Q: A tryptophan on one of the target's helices lies against the first binding loop of this nanobody. The target is phosphopantetheinyl transferase from Ignavibacterium, possibly a single domain of it.

Target sequence: MNIANSEIHIYSINITEPEYDFQKLKEVFSQDEKERVSDYKFIKDRERAIVTFYFRRRILSEYTGKRPEELSFKKNNSGKPLIDIPEYDHLKFNYSHSGEMIIYAISKDSEIGVDIELVKEIPDMNALVENYFSKEEIQVFKNMDNRNDQTNLFYKIWTRKEALVKASGKGISDDLSQINIITDKPDFNNPQKFFYREKHWILSGLSVPENYIATVAYESAKPKEIIYFNEFSII

Starting nanobody: QVQLVESGGGLVQVGGSLRLSCVVSGSFFIFFSAGWYRQAPGKRREMVADINSDGDTDYAGSVKGRFTISRDNAKKTSYLQMNNVKPEDTGVYYCRLEKDGEYWGQGTQVTVSS

Structure prediction before any mutation:
């Protein structure tokens, strides 16, 4: 599969459907990955990790022409996984999971980050907003008179900050409140241009199932075309 | 990036208590599973306790009923309350976070003396 500089590829994977043969999925794993998944104590977390590591390999095999088991991975200084094959340094990727979903984002040359969250009520939401949001974001949040709207705004801001941070690849300082996603005229339905850490970024809401909110962030001066795939596209 | 700082380790007498803390920076802690692992000299690192993002907990059999894991999402902190400590609880205690990746602290020494 080819990817153009003008494109962002998004893969949506369901963890529980289809029903997976987890032993078979592990056949393509490295020894490190086998040990990593065995360390999970909760069965659901282990099964999610198995699906995550399998589709990481399976998806990237489509862009490299290598078999899934032939791929090699490393981590950068902030723990972000990278392809450890020099010919494919141009393939940038990131992934995120929440609930029953995993999202993978692929780009050519552009640094990329993605975050997906299952929308749930958050008992301590006001305290989290006070601690992690900018002054401008707090003001907009507090002026909403509907709890559902507050919860949706929380996740729209949250996923944008997470995606941007993961895309930038640098360790975040303790000042997430210094990142202001809210502009004078916030428009979460369209790509947002953002200047952060001396680089230009695009933040874009993703089309995801109901009750999820997801954002992709990538290094670019202008928006790229987002192309969607699922597990049936590559099984 | 996510950074983890453990504290609260040290010397404790058999039957005593100690509270370990792990302060997280660089990400929204609320969506992570948090855990505590330990490693005695010459032994493999083993799970001690885990707490998922929903607050569900699990424990190693050797510490069940004596240790309690908890979290404070507003302070981005996980805690391990160690009660009625035994000599076999001696080791380096590591905090671990997991969501879209795995992160480890540098560890804090706990030494149980008679």
């Amino acid at each position: 599969m080819n990817i153009a500089n003008s494109e962002i590829h998004i893969y949506s994977i369901n963890i529980t459907e289809p029903e997976y043969d987890f032993q078979k999925l592990k056949e393509v794993f490295s020894q490190d990955e086998k040990e990593r998944v065995s360390d999970y104590k909760f069965i659901k977390d282990r099964e999610r990790a198995i699906v995550t590591f399998y589709f990481r390999r399976r998806i990237l095999s489509e862009y490299t022409g290598k078999r899934p088991e032939e791929l090699s991975f490393k981590k950068n200084n902030s723990g972000k996984p990278l392809i450890d094959i020099p010919e494919y340094d141009h393939l940038k990727f990131n992934y995120s999971h929440s609930g029953e979903m995993i999202i993978y984002a692929i780009s050519k040359d552009s640094e990329i980050g993605v975050d997906i969250e299952l929308v749930k009520e958050i008992p301590d939401m006001n305290a989290l907003v006070e601690n992690y949001f900018s002054k401008e974001e707090i003001q907009v949040f507090k002026n909403m008179d509907n709890r559902n709207d507050q919860t949706n705004l929380f996740y729209k801001i949250w996923t944008r900050k997470e995606a941007l941070v993961k895309a930038s690849g640098k360790g975040i300082s303790d000042d997430l409140s210094q990142i202001n996603i809210i502009t004078d005229k916030p428009d979460f339905n369209n790509p947002q241009k953002f200047f952060y850490r001396e680089k230009h970024w695009i933040l874009s809401g993703l089309s995801v199932p109901e009750n999820y909110i997801a954002t992709v962030a990538y290094e670019s001066a202008k928006p790229k075309e987002i192309i969607y795939f699922n597990e049936f596209s590559i099984i | 990036q996510v950074q983890l700082v453990e504290s609260g380790g040290g010397l404790v007498q058999v039957g005593g208590s100690l509270r370990l803390s792990c302060v997280v920076s660089g990400s929204f802690f609320i969506f992570f599973s948090a855990g505590w692992y330990r490693q005695a000299p010459g032994k493999r690192r083993e799970m001690v306790a885990d707490i998922n993002s929903d607050g569900d907990t699990d424990y190693a059999g050797s510490v069940k009923g004596r240790f309690t894991i908890s979290r404070d999402n507003a302070k981005k902190t996980s805690y391990l309350q160690m009660n009625n400590v035994k000599p076999e609880d001696t080791g380096v205690y590591y905090c671990r976070l997991e969501k879209d990746g795995e992160y480890w602290g540098q560890g804090t020494q706990v030494t149980v003396s008679s």

How do the two meet?

A: Every structure here is a computed model, and every binding outcome is a prediction drawn from those models, not a measurement. Numbering runs sequentially along each chain, with no antibody scheme. The target's Trp158 touches Phe28, Ile30 and Phe31 in the binder's CDR1 loop. CDR2 lies against the target's Lys41 and Phe42, while CDR3 reaches a patch of mixed charge around the target's Ser96 and His97.

Q: Does the binder substitution G101D improve binding?

A: Yes, in the prediction, and it is carried forward. The glycine has no steady contact, whereas the aspartate rests against the target's Pro81. Giving this CDR3 position a side chain probably lets it use a surface that glycine cannot reach.

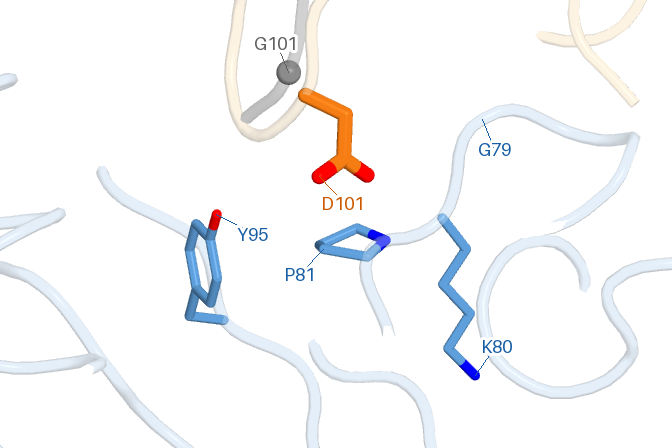
G101D beside the target's Gly79, Pro81 and Tyr95, with the old side chain gray, the new one orange and target residues blue. Only one of the repeated predictions is pictured each time, with dashes for its possible hydrogen bonds; the text counts only contacts that most of the models share.

Q: Do F28I, D58I and K99I together reduce affinity?

A: Yes, predicted affinity falls. The binder's Phe28 lies against the target's Tyr132, Trp158, Lys161 and Leu176, but isoleucine there meets only Glu162. Binder position 58 keeps the target's Phe42 and loses Lys41. Removing the binder's Lys99 ends its salt bridges to the target's Asp115 and Glu117, and neighbouring binder Asp100 loses its hydrogen bonds. Any of these losses could contribute.

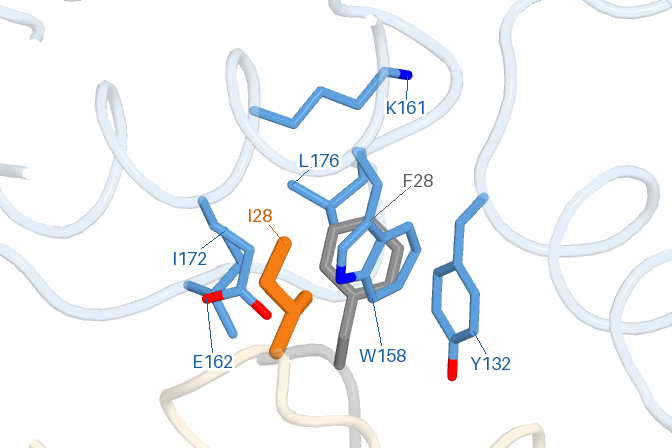
F28I among the target's Tyr132, Trp158, Glu162 and Leu176.

Q: Does the variant with D56Y, E98V and E102Y outperform the best design so far?

A: No, it is predicted to underperform. Binder position 56 loses touch with the target's Phe42. Valine at 98 still meets the target's Tyr40, but cannot make glutamate's hydrogen bond to it or its salt bridge to Arg48. Tyrosine at 102 leans on the target's Arg36 and Tyr40, giving up salt bridges to Arg36 and Lys75. The binder's Asp101 takes over those bridges, apparently without making up the difference.

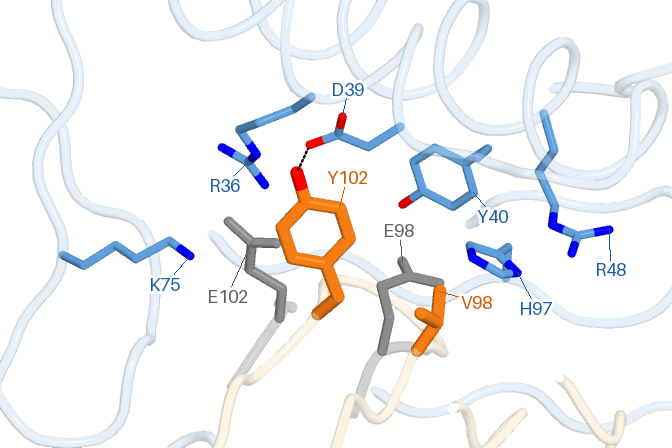
E102Y and E98V near the target's Arg36, Tyr40, Arg48 and Lys75.

Q: Is E98D good or bad for binding?

A: Neither, by the prediction, so it is not kept. The shorter acid still hydrogen-bonds to the target's Tyr40, and its salt bridge moves from the target's Arg48 to Arg36. That looks like an even exchange.

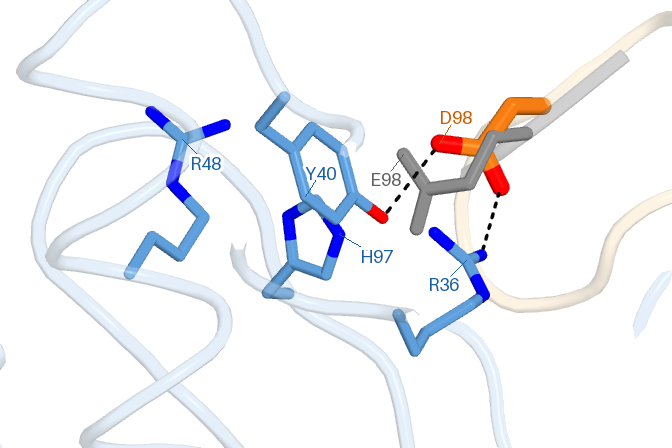
E98D with the target's Arg36, Tyr40 and Arg48.

Q: Does D50G improve binding?

A: No, the computed effect is roughly neutral, and the aspartate stays. In the best design so far, this CDR2 residue only grazes the target's Phe42, as does glycine, so there is probably little to lose.

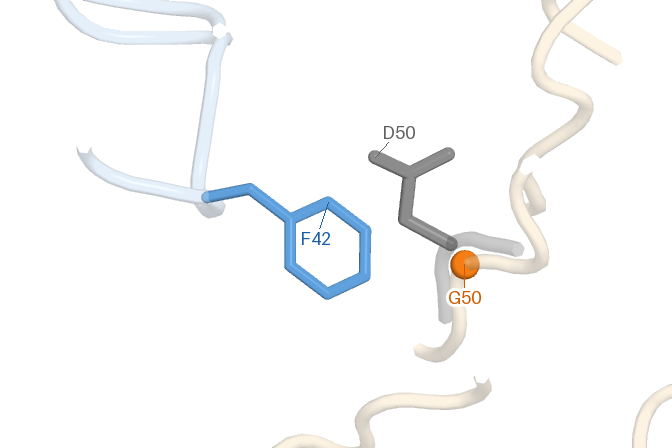
D50G next to the target's Phe42.

Q: Do F31N, R96W and D100G lower affinity?

A: Yes, affinity is expected to drop. The binder's Asp100 hydrogen-bonds to the target's Ser96 and the backbone of His97, and pairs with Lys166. Glycine does none of this, and the binder's Lys99 also loses its hydrogen bonds to the target's His97. Asparagine at 31 keeps the target's Trp158 and gains a hydrogen bond to Glu117, but loses Tyr155. Binder position 96 goes from marginal contact to nothing steady. The broken CDR3 network is a plausible cause, though it is not isolated.

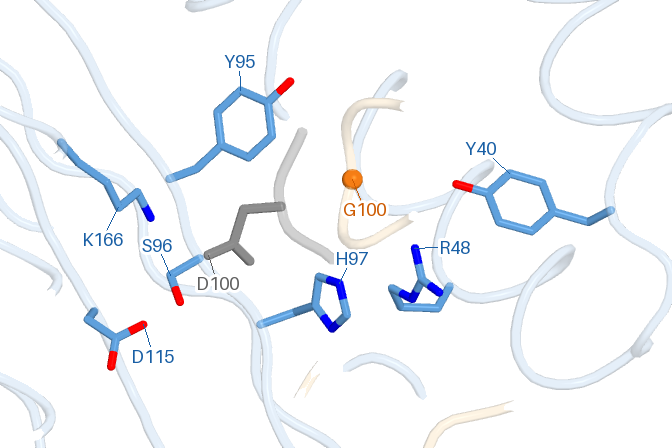
D100G with the target's Ser96, His97, Asp115 and Lys166.

Q: Does a variant carrying F28Y, D54E and D101P beat the best design so far?

A: No, it is predicted to do far worse. The original residues meet the target's Trp158 patch, Lys120 and Pro81, respectively. The variant cannot be placed reliably on the target, so there are no new contacts to explain the result.

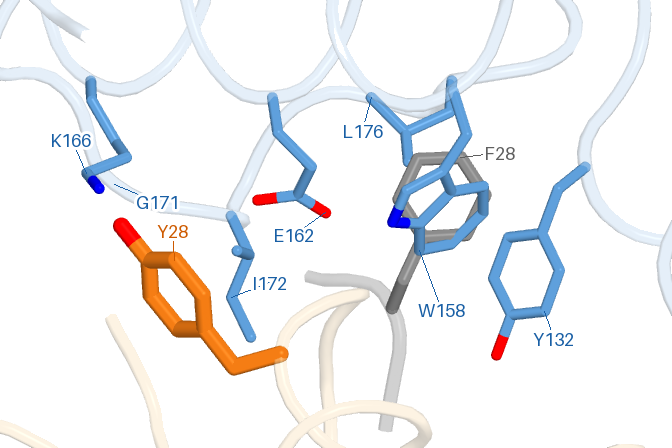
F28Y with the target's Tyr132, Trp158, Glu162 and Leu176.

Q: Good or bad for binding: F28P, D100N and D101K?

A: Bad, by a large predicted margin, and again no trustworthy arrangement emerges. Proline removes an aromatic ring from CDR1, while CDR3 loses acids and gains a positive charge. Their separate effects cannot be read from this variant.

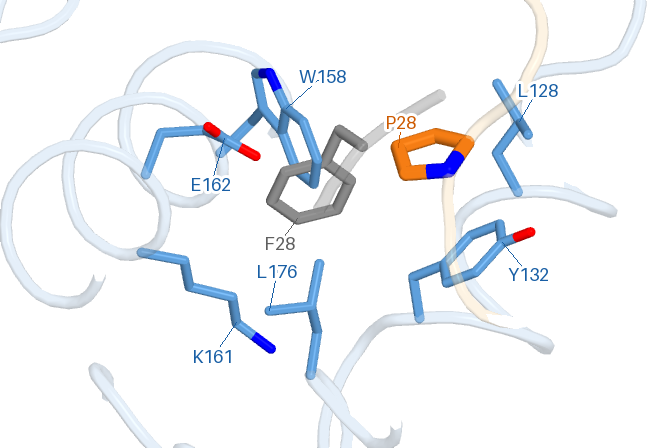
F28P with the target's Leu128, Tyr132, Trp158 and Leu176.

Q: Do F31S, K99G and D101N improve binding?

A: No, they make modelled binding worse. Serine at 31 loses the phenylalanine's contacts with the target's Tyr155 and Trp158. Glycine at 99 gives up the target's His97, Asp115 and Glu117 for a backbone hydrogen bond to Arg36. Asparagine at 101 shifts from the target's Pro81 to Gly79. As with K99I, the binder's Asp100 lets go of the target's Ser96, suggesting that binder positions 99 and 100 support each other.

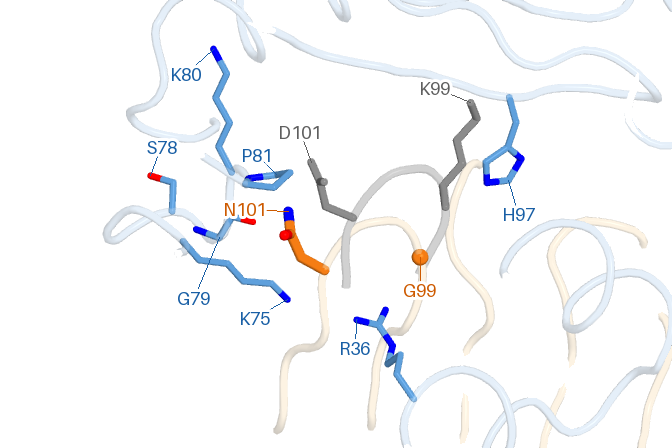
K99G and D101N near the target's Arg36, Gly79, Pro81 and His97.

Q: Do S33T, D58V and E98D reduce affinity?

A: No, predicted affinity rises, and all three join G101D in the best design so far. The contacts do not explain why. Binder position 33 still just brushes the target's Asp45, and 58 still meets its Lys41 and Phe42. Position 98 keeps the target's Tyr40 and loses the bridge to Arg48. Since E98D alone is neutral, one possibility is that valine suits the Phe42 ring better than aspartate does.

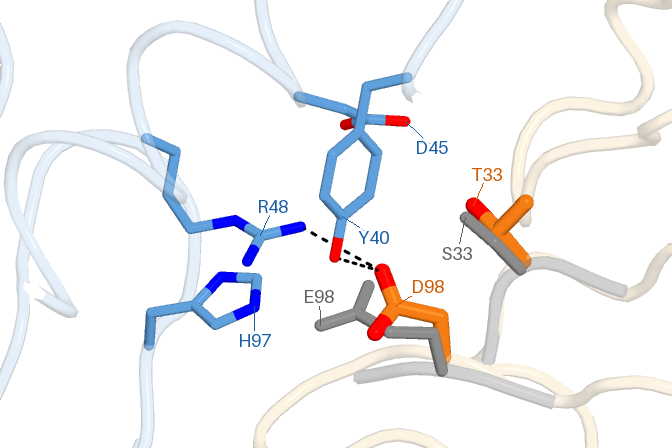
E98D and S33T with the target's Tyr40, Asp45 and Arg48.

Q: Does the F28Y, D54N and T57S variant outperform that design?

A: No, they are predicted to perform alike, and nothing is carried forward. Tyrosine at 28 keeps most of phenylalanine's contacts and adds a hydrogen bond to the target's Glu162. Asparagine at 54 loses the salt bridge to the target's Lys120, while position 57 remains at the fringe of its Phe42. Gain and loss may cancel.

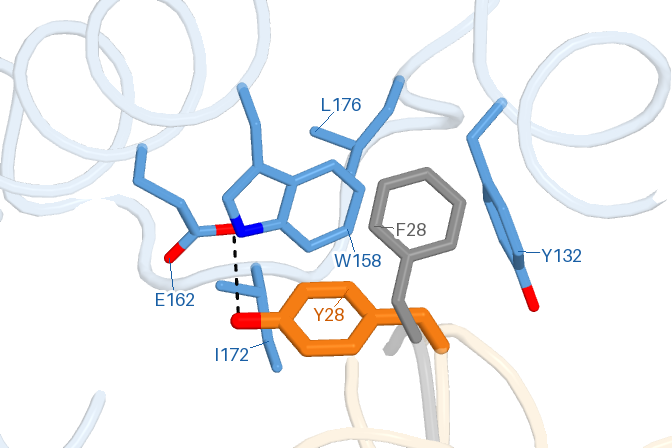
F28Y near the target's Tyr132, Trp158, Glu162 and Ile172, with the old binder laid onto the new pose.

Q: Is D101K on its own good or bad for binding?

A: Bad, with a large predicted loss. The aspartate only skims the target's Gly79 and Pro81, while lysine contacts Gly79 and hydrogen-bonds to the backbone of Ser78. But the binder's Asp100 loses its hold on the target's Ser96. A positive charge near the target's Arg36 and Lys75 may unsettle the loop, costing more than the new contacts return.

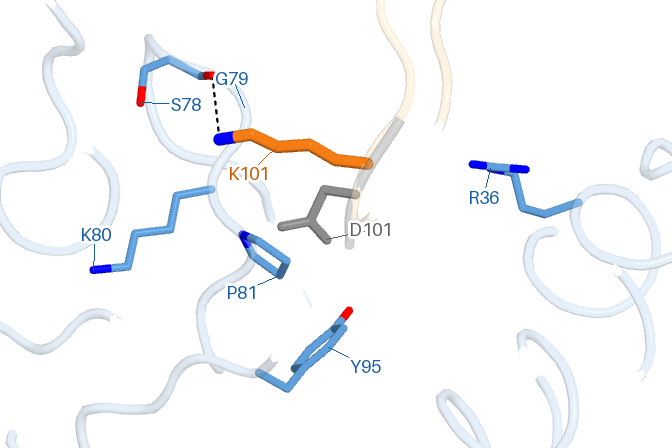
D101K beside the target's Arg36, Ser78, Gly79 and Pro81.

Q: Do I30L, F32S and D101E improve binding?

A: Yes, the prediction improves, and this becomes the best design so far. The longer acid at 101 forms a salt bridge with the target's Lys75, hydrogen-bonds to Tyr95 and settles against Pro81. Leucine at 30 keeps the target's Leu128 and Trp158 and adds Phe154. Binder position 32 has no steady contact either way. The binder's Phe28 loses the target's Tyr132, Trp158 and Leu176, so the gains presumably outweigh that, though no single substitution can take the credit.

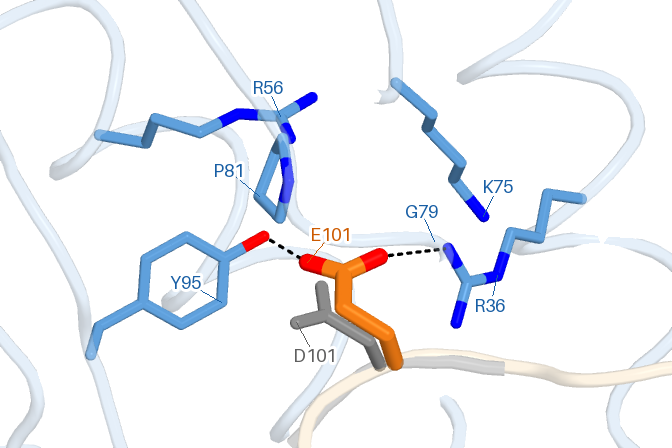
D101E with the target's Lys75, Pro81 and Tyr95.

Q: Do F31Y, T57R and E102Q weaken affinity?

A: Yes, computed affinity decreases. Glutamine at 102 still touches the target's Arg36 but cannot form the salt bridge. Tyrosine at 31 gains a hydrogen bond to the target's Tyr155 and loses Phe154. Arginine at 57, like threonine, hardly reaches the target's Phe42. The lost charge pair or a hydroxyl in an aromatic patch could be responsible.

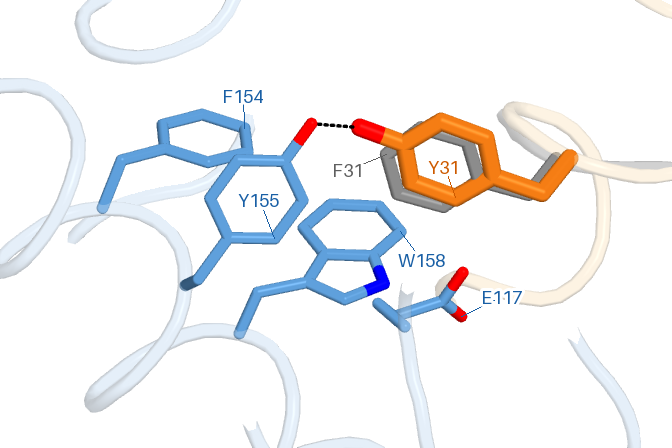
F31Y among the target's Glu117, Phe154, Tyr155 and Trp158.

Q: Does the variant with N52L, E101I and Y103A outperform the best design so far?

A: No, predicted binding is about the same, so it is set aside. Leucine at 52 meets the target's Phe42 as asparagine does, and alanine at 103 loses only faint contacts. Isoleucine at 101 trades the target's Lys75, Pro81 and Tyr95 for Gly79 and Ile172, and the binder's Val2 and Ser27 also engage that target isoleucine. These contacts may compensate, so an acid at 101 does not appear essential.

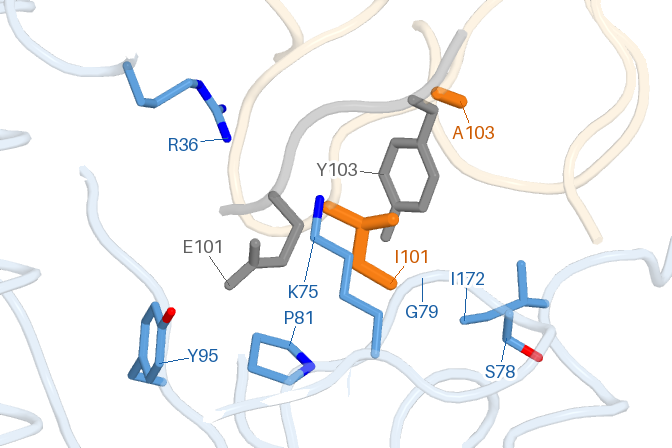
E101I and Y103A near the target's Lys75, Gly79, Tyr95 and Ile172.

Q: Which design comes out best overall?

A: The one carrying I30L, F32S, S33T, D58V, E98D and G101E relative to the start. It is predicted to bind far better than the starting nanobody, with moderate confidence in the modelled interface.

Its sequence: QVQLVESGGGLVQVGGSLRLSCVVSGSFFLFSTAGWYRQAPGKRREMVADINSDGDTVYAGSVKGRFTISRDNAKKTSYLQMNNVKPEDTGVYYCRLDKDEEYWGQGTQVTVSS

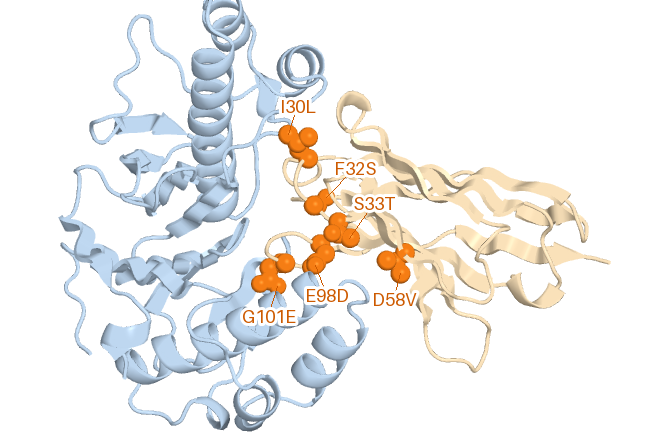
The whole final complex, with the target pale blue, the binder pale orange and side chains that differ from the start as orange spheres.

Q: What does this target want from a binder?

A: The predictions favor a CDR3 that matches the target's charges. That means Lys99 facing the target's Glu117 and His97, Asp100 facing its Ser96, His97 and Lys166, and acids at 98 and 102 facing its Arg36. At binder position 101, glutamate reaches the target's Lys75 and Tyr95, though isoleucine is tolerated alongside other substitutions.

They also favor hydrophobic side chains in CDR1, with Leu30 and Phe31 against the target's Phe154 and Trp158, and an aromatic ring at binder position 28. In CDR2, valine at 58 sits against the target's Lys41 and Phe42.

The clearest thing to avoid is lysine at binder position 101. Variants that replace the binder's Lys99 or Asp100, make position 31 more polar, or remove the charge at 102 are also predicted to bind worse, although each of those lessons rests on substitutions made in combination.